# Mutations in a nanobody directed at a Diadema echinoidin-like protein

The target is an echinoidin-like protein from Diadema: MKLTIAFLVVLASYMAVGGQAYGCCPQYWTGFHGSCYRLFLAKKNWQEAENHCVRLGGHLTSVTSEAENDFLYNFWRDTFKTPSGWGFWIGYNDIRTERAWVWSDHSTLRAPYTKWRKNQPDNYKGSQNCGRMWYTGTTSDTARDWDDCSCGYLGNYICKLTF

The starting binder is this nanobody, numbered sequentially along its chain: QVQLQESGGGLVQPGGSLTLSCAASGYTSRITVMGWFRQAPGKENEGVAAIFIIVDFTTYADSVKGRFTISRDNAKDTVYLRMNSLKPEDTAIYYCASKAESESGTHLDRYWGQGTQVTVSS

Folding the sequences together gives this model.
């Protein structure tokens, strides 16, 4: 397994911030505002990515604020140094009921925060769709918004621990 | 399916100690998280402590850090909440909760115990 030095540096920084006896995050997980996240370099379809997070005791990450959105984007960008243009899976999906977007971690239906790219999600009939945070492939990317796509595409993903 | 059974609640004086236990039965091999929530009168549920079993991580609410300790018996599907230095504001119904991987592995199901009352008063 390749050891990611940036991963360790980020983890150490976040573990120092809280000063809490048990409040940091487990080894290889990164903390932000009381939650713990882990980026996976493997590429999986949405359901396989969600299943992996589930086995770890979490879900594909929800995004509940602009601050969390920015954290996730920067975490992903900084880990890769040369990020792919595809981005990474998030837990938003309408798999169970078309057009009824929900977070897989059961955050509120139609979470108060959304960051859909312009004209997304489209009103696509009969298709299961899954959310991703999009990256346009340049270092000056400013959108940091979400796109919906077929849940079968292979992508990186971020898990978030939930209780 | 997972069933949770709490025990150990009761009346205790301020500064006292209690240990709660929660025994899990059923499909316990799929449990990924076990822990405790509490609900005081007129307040919403709040998380108290949890063990994330797979990633081997224990977390606590700020209000109980240093006073409460959660532990798990690896040979039994049982978690304990050792509560020391109890305060009147710890008075609540304490609920054991768990999350378990569904049989298909596609989601986590949450399970609740029936709750046990802890009262801290003179």
């Amino acid at each position: 397994m390749k050891l990611t030095i940036a991963f360790l540096v980020v983890l150490a920084s976040y573990m120092a911030v809280g000063g809490q006896a048990y409040g940091c995050c487990p080894q290889y997980w990164t903390g932000f505002h009381g939650s713990c996240y882990r980026l996976f370099l493997a590429k999986k379809n949405w359901q396989e990515a969600e299943n992996h997070c589930v086995r770890l005791g979490g879900h594909l990450t929800s995004v509940t604020s602009e601050a969390e959105n920015d954290f996730l984007y920067n975490f992903w960008r900084d880990t890769f140094k040369t990020p792919s243009g595809w981005g990474f899976w998030i837990g938003y999906n309408d798999i169970r009921t078309e057009r009824a977007w929900v977070w897989s971690d059961h955050s509120t239906l139609r979470a108060p925060y959304t960051k859909w790219r312009k004209n997304q999600p489209d009103n696509y009939k009969g298709s299961q769709n899954c959310g991703r945070m999009w990256y346009t492939g340049t270092t000056s990317d400013t959108a940091r918004d979400w796109d919906d796509c077929s849940c079968g595409y292979l992508g990186n993903y971020i898990c978030k621990l939930t209780f | 399916q997972v069933q949770l059974q709490e025990s150990g609640g009761g009346l205790v004086q301020p500064g006292g100690s209690l240990t709660l236990s929660c025994a899990a039965s059923g499909y316990t091999s799929r449990i990924t998280v076990m822990g405790w929530f509490r609900q005081a009168p007129g307040k919403e549920n709040e998380g108290v402590a949890a063990i994330f079993i797979i990633v081997d991580f224990t977390t606590y609410a700020d209000s109980v850090k240093g006073r409460f300790t959660i532990s798990r018996d690896n040979a039994k599907d049982t978690v304990y909440l050792r509560m020391n230095s109890l305060k009147p504001e710890d008075t609540a119904i304490y609920y054991c909760a768990s999350k378990a991987e569904s049989e298909s592995g596609t989601h986590l199901d949450r399970y609740w115990g029936q709750g046990t009352q802890v009262t801290v008063s003179s």

All the structures and binding outcomes that follow are computed, and none is measured.

Trial 1. The predicted effect of mutating the binder's Thr58 to Lys and Glu101 to Met, judged against the starting design, is an improvement in binding. In CDR3, Glu101 touches only target Val54, whereas Met101 also reaches target Arg55, plausibly because a flexible nonpolar chain suits that surface. The pose shifts, bringing binder Thr32 against target Gly57. Position 58, in CDR2, makes no lasting contact in either form. The double mutant becomes the incumbent.

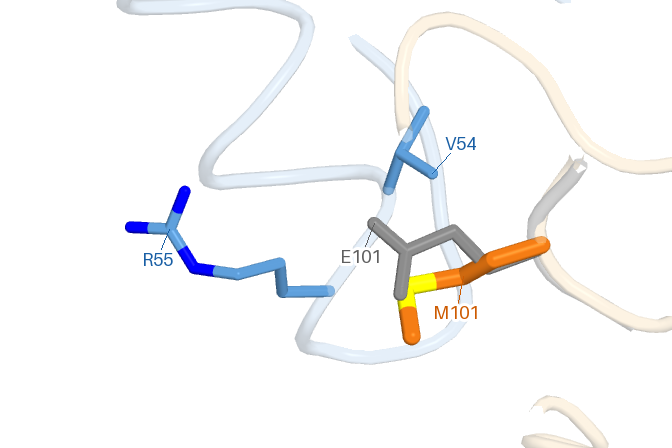
Glu101 to Met beside target Val54 and Arg55, with the old binder overlaid on the new pose, the old side chain gray, the new one orange and the target's residues blue. Dashes in these pictures mark polar contacts in a single prediction; only those that persist from model to model count as bonds in the text.

Trial 2. When Lys99 to Arg and Arg110 to Thr are applied in CDR3, modelled contact with the target should weaken. Lys99 hydrogen-bonds to target Thr162 and lies against the target's last residue, Phe163. In the shifted pose, Arg99 only grazes target His59 and Phe163, and Thr110 lacks its predecessor's hydrogen bond to the Phe163 backbone. Either mutation could be responsible, and the incumbent stands.

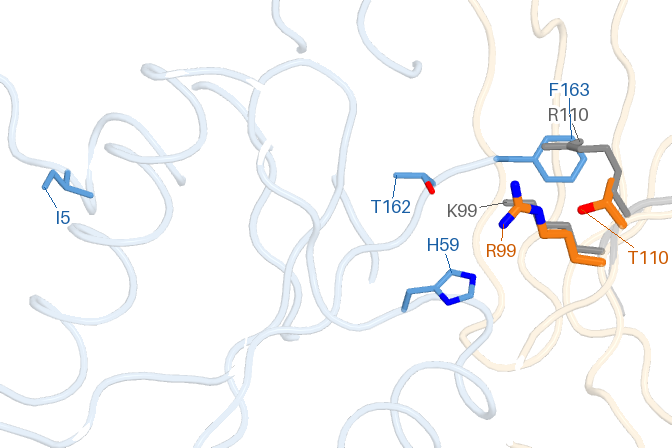
Lys99 to Arg and Arg110 to Thr, with target His59, Thr162 and Phe163.

Trial 3. With Val33 to Ala and Val55 to Thr in place, predicted binding falls steeply. Ala33 in CDR1 still meets target Phe163. In CDR2, however, Val55 rests on target Pro26, Trp29 and Leu161, and Thr55 retains only Pro26. Threonine is about the size of valine, so its hydroxyl may be unwelcome on this nonpolar patch, although the whole pose also moves. Neither mutation is kept.

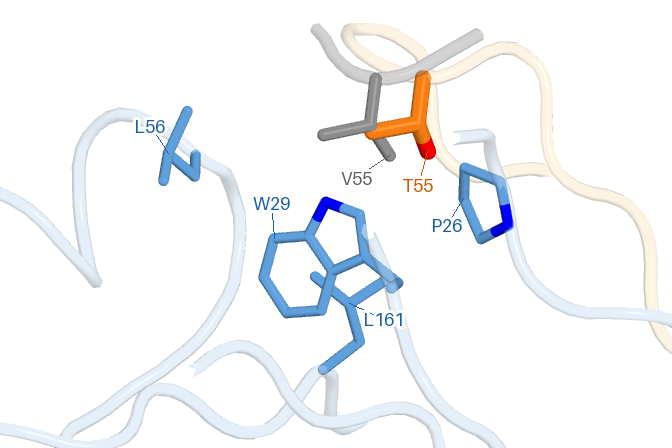
Val55 to Thr, with target Pro26, Trp29, Leu56 and Leu161.

Trial 4. After Phe52 to Gly, Phe57 to Tyr and Arg110 to Asn, the binder is expected to hold the target far more loosely than the incumbent does. Glycine removes the CDR2 ring that covers target Leu161 and Thr162. As the binder shifts, Tyr57 keeps target Pro26 and gains Leu161 but leaves Cys24, Cys25 and Cys36, while binder Asn110 finds no steady partner. Lost aromatic packing is a likely cause, and the variant is dropped.

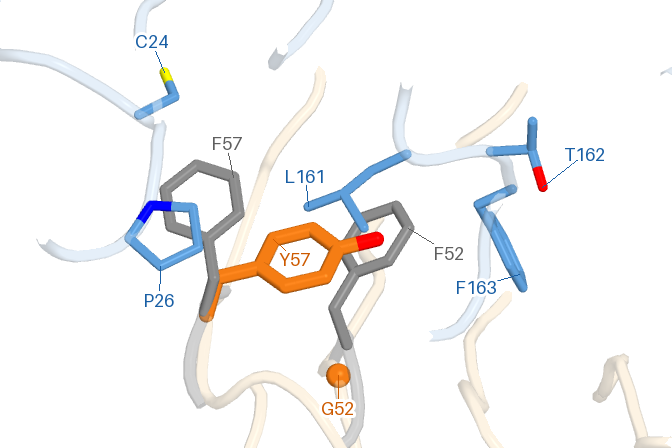
Phe57 to Tyr and Phe52 to Gly near target Cys24, Pro26, Leu161 and Thr162, with the old binder overlaid on the new pose.

Trial 5. The computed effect of Thr32 to Val, Phe57 to Tyr and Arg110 to Thr on binding is about neutral. Val32 in CDR1 meets target Gly57 as threonine does, and Tyr57 now preserves the contacts with target Cys24, Cys25, Pro26 and Cys36 while adding Leu161. The hydrogen bonds from binder positions 99 and 110 disappear. Unless gains mask losses, tyrosine is tolerated and those bonds are dispensable, which casts suspicion on Gly52 in trial 4. The incumbent remains.

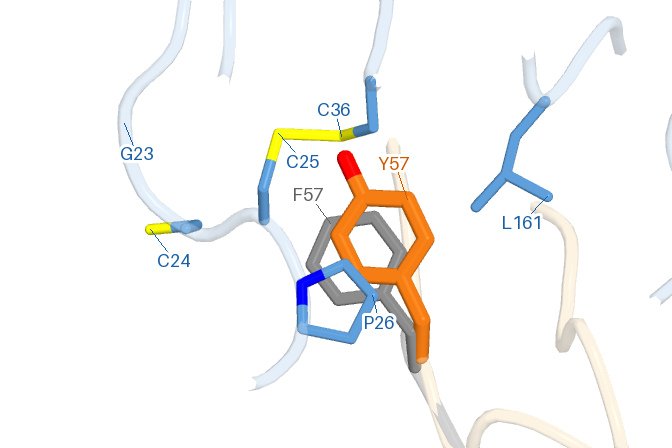
Phe57 to Tyr, with target Cys24, Cys25, Pro26, Cys36 and Leu161.

Trial 6. When Ile54 to Glu and Lys99 to Thr are applied, contact with the target is predicted to weaken. Glu54 in CDR2 still touches target Leu56, but setting a charge against leucine probably costs favorable hydration. Thr99 keeps target Phe163 without bonding to Thr162, and the altered pose breaks the bond from binder Arg110 to the target backbone. Both mutations are discarded.

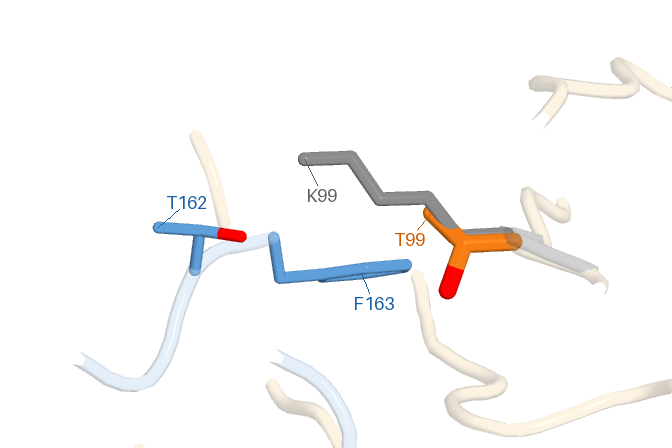
Lys99 to Thr, with target Thr162 and Phe163.

Trial 7. With Gly35 to Leu and Ala100 to Val in place, predicted binding rises. Gly35 in CDR1 scarcely reaches target Phe163, whereas Leu35 lies against it, apparently filling space beside the ring. The pose adjusts: binder Val33 and Ala97 leave that ring, Val33 meets target Gly57, and binder Lys99 bonds to the backbone of target Thr162. Position 100 in CDR3 makes no steady contact, though an indirect contribution is possible. This variant becomes the incumbent.

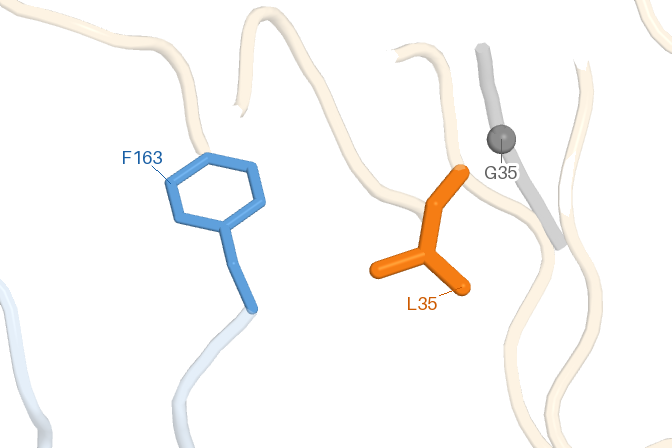
Gly35 to Leu, with target Phe163.

Trial 8. After Thr32 to Ser and Leu35 to Phe, the modelled binder holds on far more loosely than the incumbent does. Ser32, like threonine, merely skims target Val54, Arg55 and Gly57. Phe35 still contacts target Phe163, but the binder's framework Phe37 no longer does, and binder Leu108 loses target Gly57 and Gly58. The larger ring may crowd a space that leucine fits. The incumbent stands.

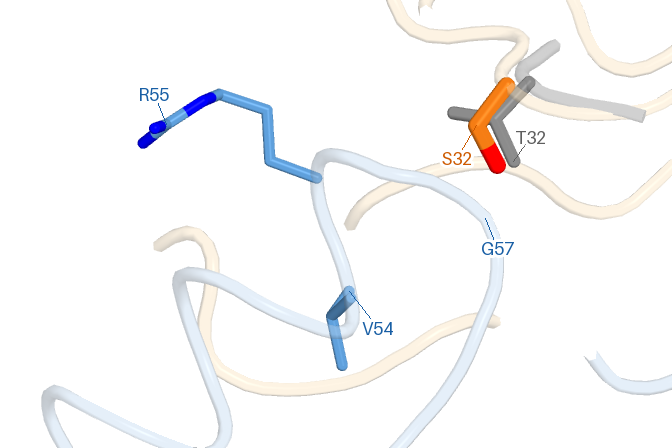
Thr32 to Ser, with target Val54, Arg55 and Gly57.

Trial 9. The predicted effect of Ala50 to Thr and Phe52 to Asn, both in CDR2, is a large reduction in binding. Thr50 touches target Phe163 as alanine does, though with more bulk. Asn52 exchanges the ring's packing on target Leu161 and Thr162 for a hydrogen bond to the backbone of target Leu56. That bond seems poor compensation for buried nonpolar surface, and neither mutation is retained.

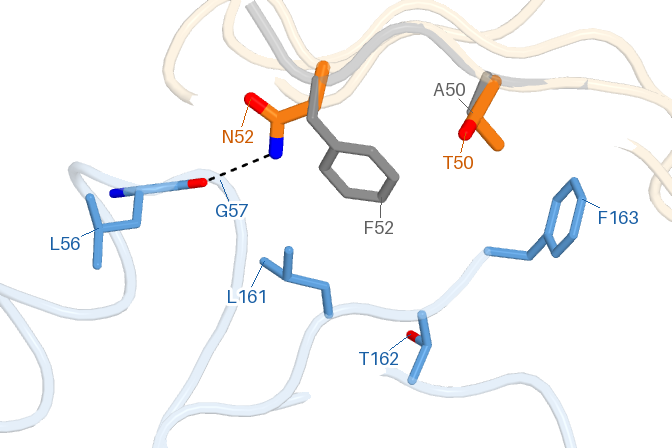
Phe52 to Asn and Ala50 to Thr, with target Leu56, Leu161, Thr162 and Phe163.

Trial 10. When Thr32 to Leu and Lys99 to Leu are applied, modelled contact with the target should weaken greatly. Leu32 settles against target Arg55 and Gly57, which threonine only brushes. Leu99, however, cannot reproduce lysine's hydrogen bond to the backbone of target Thr162, and binder Arg110 loses its bond to target Phe163. The target's chain end may prefer a polar, positive neighbor, but the mutations are not tested separately. Both are dropped.

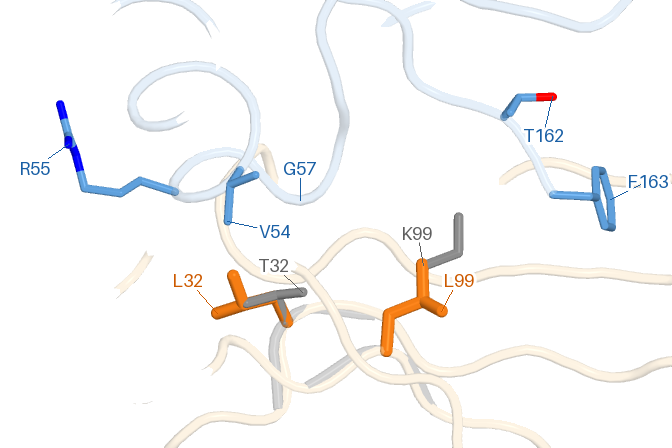
Thr32 to Leu and Lys99 to Leu, with target Arg55, Gly57, Thr162 and Phe163.

Trial 11. With Met101 to Phe and Thr106 to Val in place in CDR3, computed binding falls. Phe101 makes only glancing contact with target Val54 and Arg55, where methionine lies snugly. Position 106 stays marginal beside the helix bearing target Gln47 and Asn51. Nonpolar character alone thus seems insufficient at binder position 101, where flexibility may also count. The incumbent is unchanged.

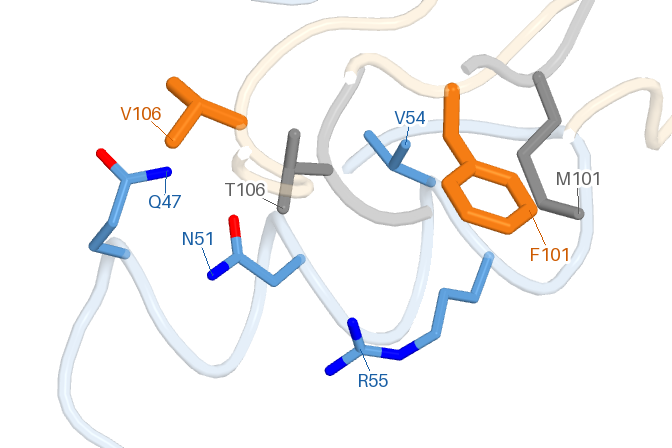
Thr106 to Val and Met101 to Phe, with target Gln47, Asn51, Val54 and Arg55.

Trial 12. After Met101 to Gln and Leu108 to Lys, the binder is expected to grip more loosely than the incumbent does. Leu108 in CDR3 spans target Val54, Gly57, Gly58 and His59, whereas Lys108 has no stable contact, perhaps because its charge favors solvent. Gln101 keeps target Val54 but loses Arg55. New contacts elsewhere, including a bond from binder Lys99 to the backbone of target Gly57, do not rescue the variant.

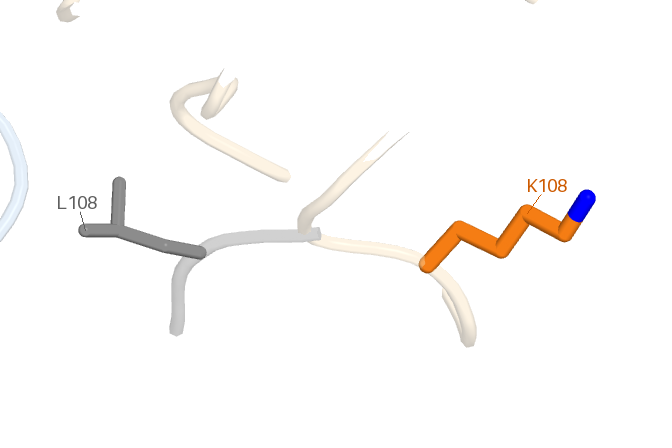
Leu108 to Lys, with the old binder overlaid on the new pose and no target residue drawn.

Trial 13. The modelled effect of Ala50 to Gln and Leu108 to Val is a large reduction in binding. Gln50 hardly meets target Phe163, and binder Leu35 and Phe37 both lose that ring as the pose shifts, although Phe52 gains it. The shorter Val108 just grazes target Val54. Glutamine probably overfills the space around the ring while valine lacks reach, and both are set aside.

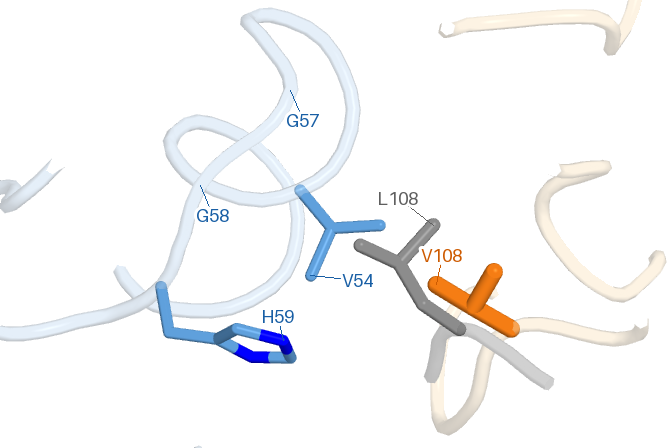
Leu108 to Val, with target Val54, Gly57, Gly58 and His59.

Trial 14. When Val100 to Ala and Met101 to Glu are applied, restoring two starting residues, contact with the target is predicted to weaken. Position 100 again has no steady partner, while Glu101 keeps target Val54 and gives up Arg55 despite their opposite charges. This mirrors trial 1 and supports a packing role for methionine, without excluding an effect of Val100 on loop shape. The incumbent keeps both.

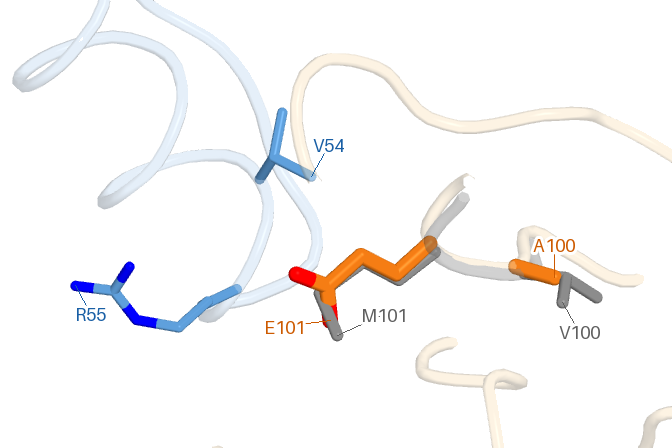
Met101 to Glu and Val100 to Ala, with target Val54 and Arg55.

Trial 15. With Val33 to Ile, Phe52 to Tyr and Leu108 to Ile in place, predicted binding falls sharply. Ile33 retains target Gly57. Tyr52 retains target Leu161 and Thr162, adds Gly57 and bonds to the Thr162 backbone, while binder Lys99 switches to the backbone of target Phe163. Ile108 keeps only target Val54 in the shifted pose. That loss may matter, but the contacts do not readily explain so large a drop. The incumbent stands.

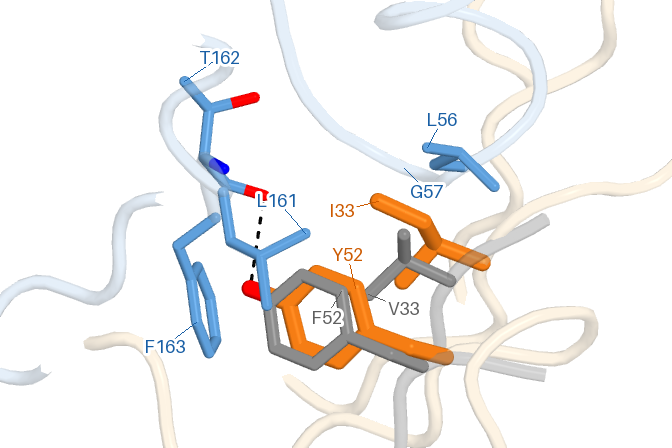
Phe52 to Tyr and Val33 to Ile, with target Gly57, Leu161, Thr162 and Phe163.

Trial 16. After Ile54 to Pro, Lys99 to Arg and Ser104 to Asp, the binder is expected to hold on more tightly than the incumbent does. Ile54 touches only target Leu56, while the compact Pro54 also meets Arg55 and Gly57 there and may stiffen CDR2. Arg99 preserves the bond to the backbone of target Thr162, and position 104 in CDR3 remains without steady contact. Binder Arg110 trades target Phe163 for hydrogen bonds to target His59 and the Asp105 backbone, as binder Leu108 releases target Gly57 and Gly58. Credit cannot be divided, and all three mutations enter the incumbent.

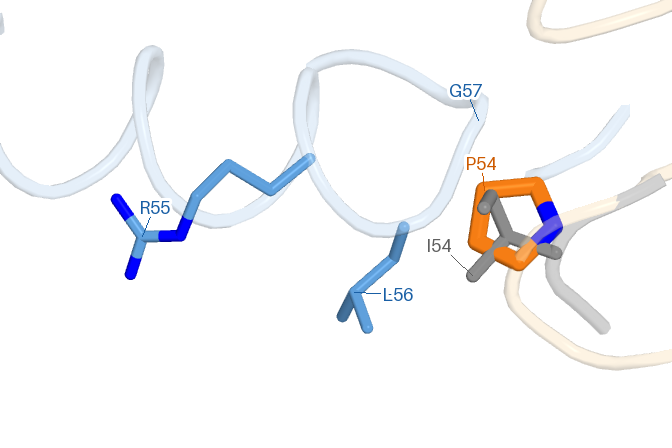
Ile54 to Pro, with target Arg55, Leu56 and Gly57.

Trial 17. The computed effect of Leu35 to Trp and Val55 to Gly is a large reduction in binding. In the incumbent, Leu35 meets target Phe163 and Val55 meets target Pro26. The variant cannot be placed reliably, so its contacts are unknown. Crowding by tryptophan and lost packing at glycine would agree with trials 8 and 3, but remain conjecture. Neither is kept.

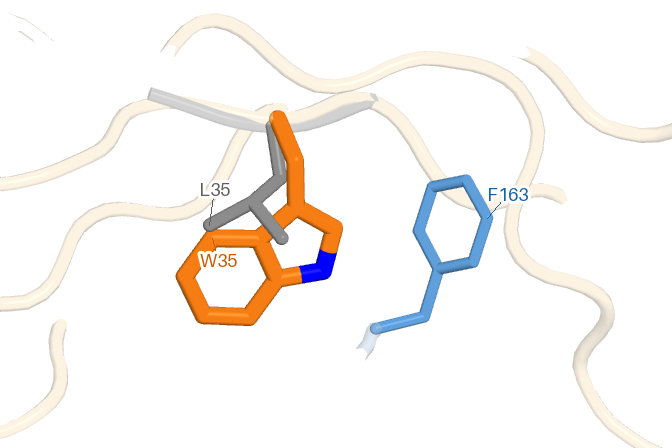
Leu35 to Trp beside target Phe163, with the variant overlaid on the earlier design's pose.

Trial 18. When Phe52 to His and Thr106 to Asn are applied, modelled contact with the target should weaken greatly. His52 keeps target Leu161 and bonds to the backbone of target Gly57 but loses Thr162. Asn106 forms hydrogen bonds with target Gln47 and Asn51, which threonine only skims. Target Phe163 gains binder Arg99 and loses binder Thr59. Added polar contacts again seem unable to replace phenylalanine's fit, and the incumbent remains.

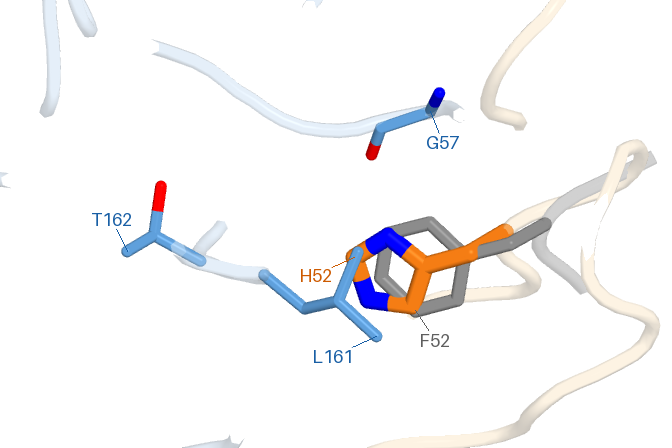
Phe52 to His, with target Gly57, Leu161 and Thr162.

The best design comes from trial 16 and carries Leu35, Pro54, Lys58, Arg99, Val100, Met101 and Asp104. It has a confidently modelled interface and is predicted to bind far better than the starting design.

Its sequence is: QVQLQESGGGLVQPGGSLTLSCAASGYTSRITVMLWFRQAPGKENEGVAAIFIPVDFKTYADSVKGRFTISRDNAKDTVYLRMNSLKPEDTAIYYCASRVMSEDGTHLDRYWGQGTQVTVSS

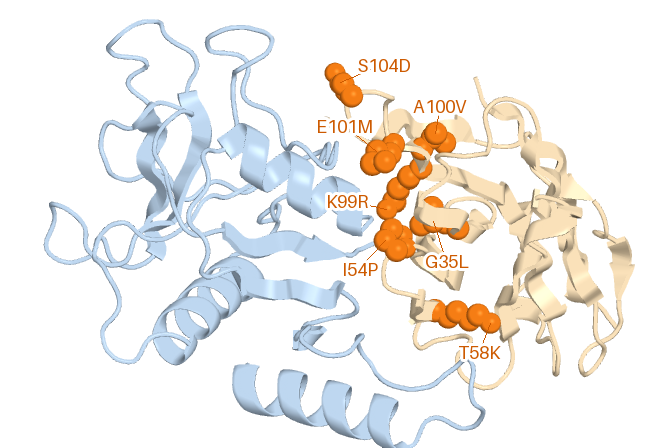
The final complex, with the target pale blue, the binder pale orange and the side chains that differ from the start as orange spheres.

The predictions favor a binder that surrounds target Phe163 with closely fitted side chains: Leu35, Phe37, a small Ala50 and Thr59. In CDR2 they favor Phe52 on target Leu161 and Thr162, Pro54 along target Arg55 to Gly57, and a nonpolar Val55 and aromatic residue 57 near target Pro26. In CDR3, flexible Met101 suits target Val54 and Arg55, and Leu108 suits target Val54 and His59.

Polar contacts accompany this packing. A long, positive residue at binder position 99 reaches the backbone of target Thr162, and framework Glu44 forms a salt bridge with the target's Arg110. The binder's own Arg110 bonds to target His59, Asp105 and His106, though it appears replaceable in an earlier pose.

Because the mutations come in groups, individual preferences are inferences. With that reservation, the predictions disfavor aromatic bulk at binder position 35, larger residues at 50, short or nonpolar residues at 99, any tested replacement of Phe52, Val55, Met101 or Leu108, and the exchange of fitted nonpolar packing for extra hydrogen bonds.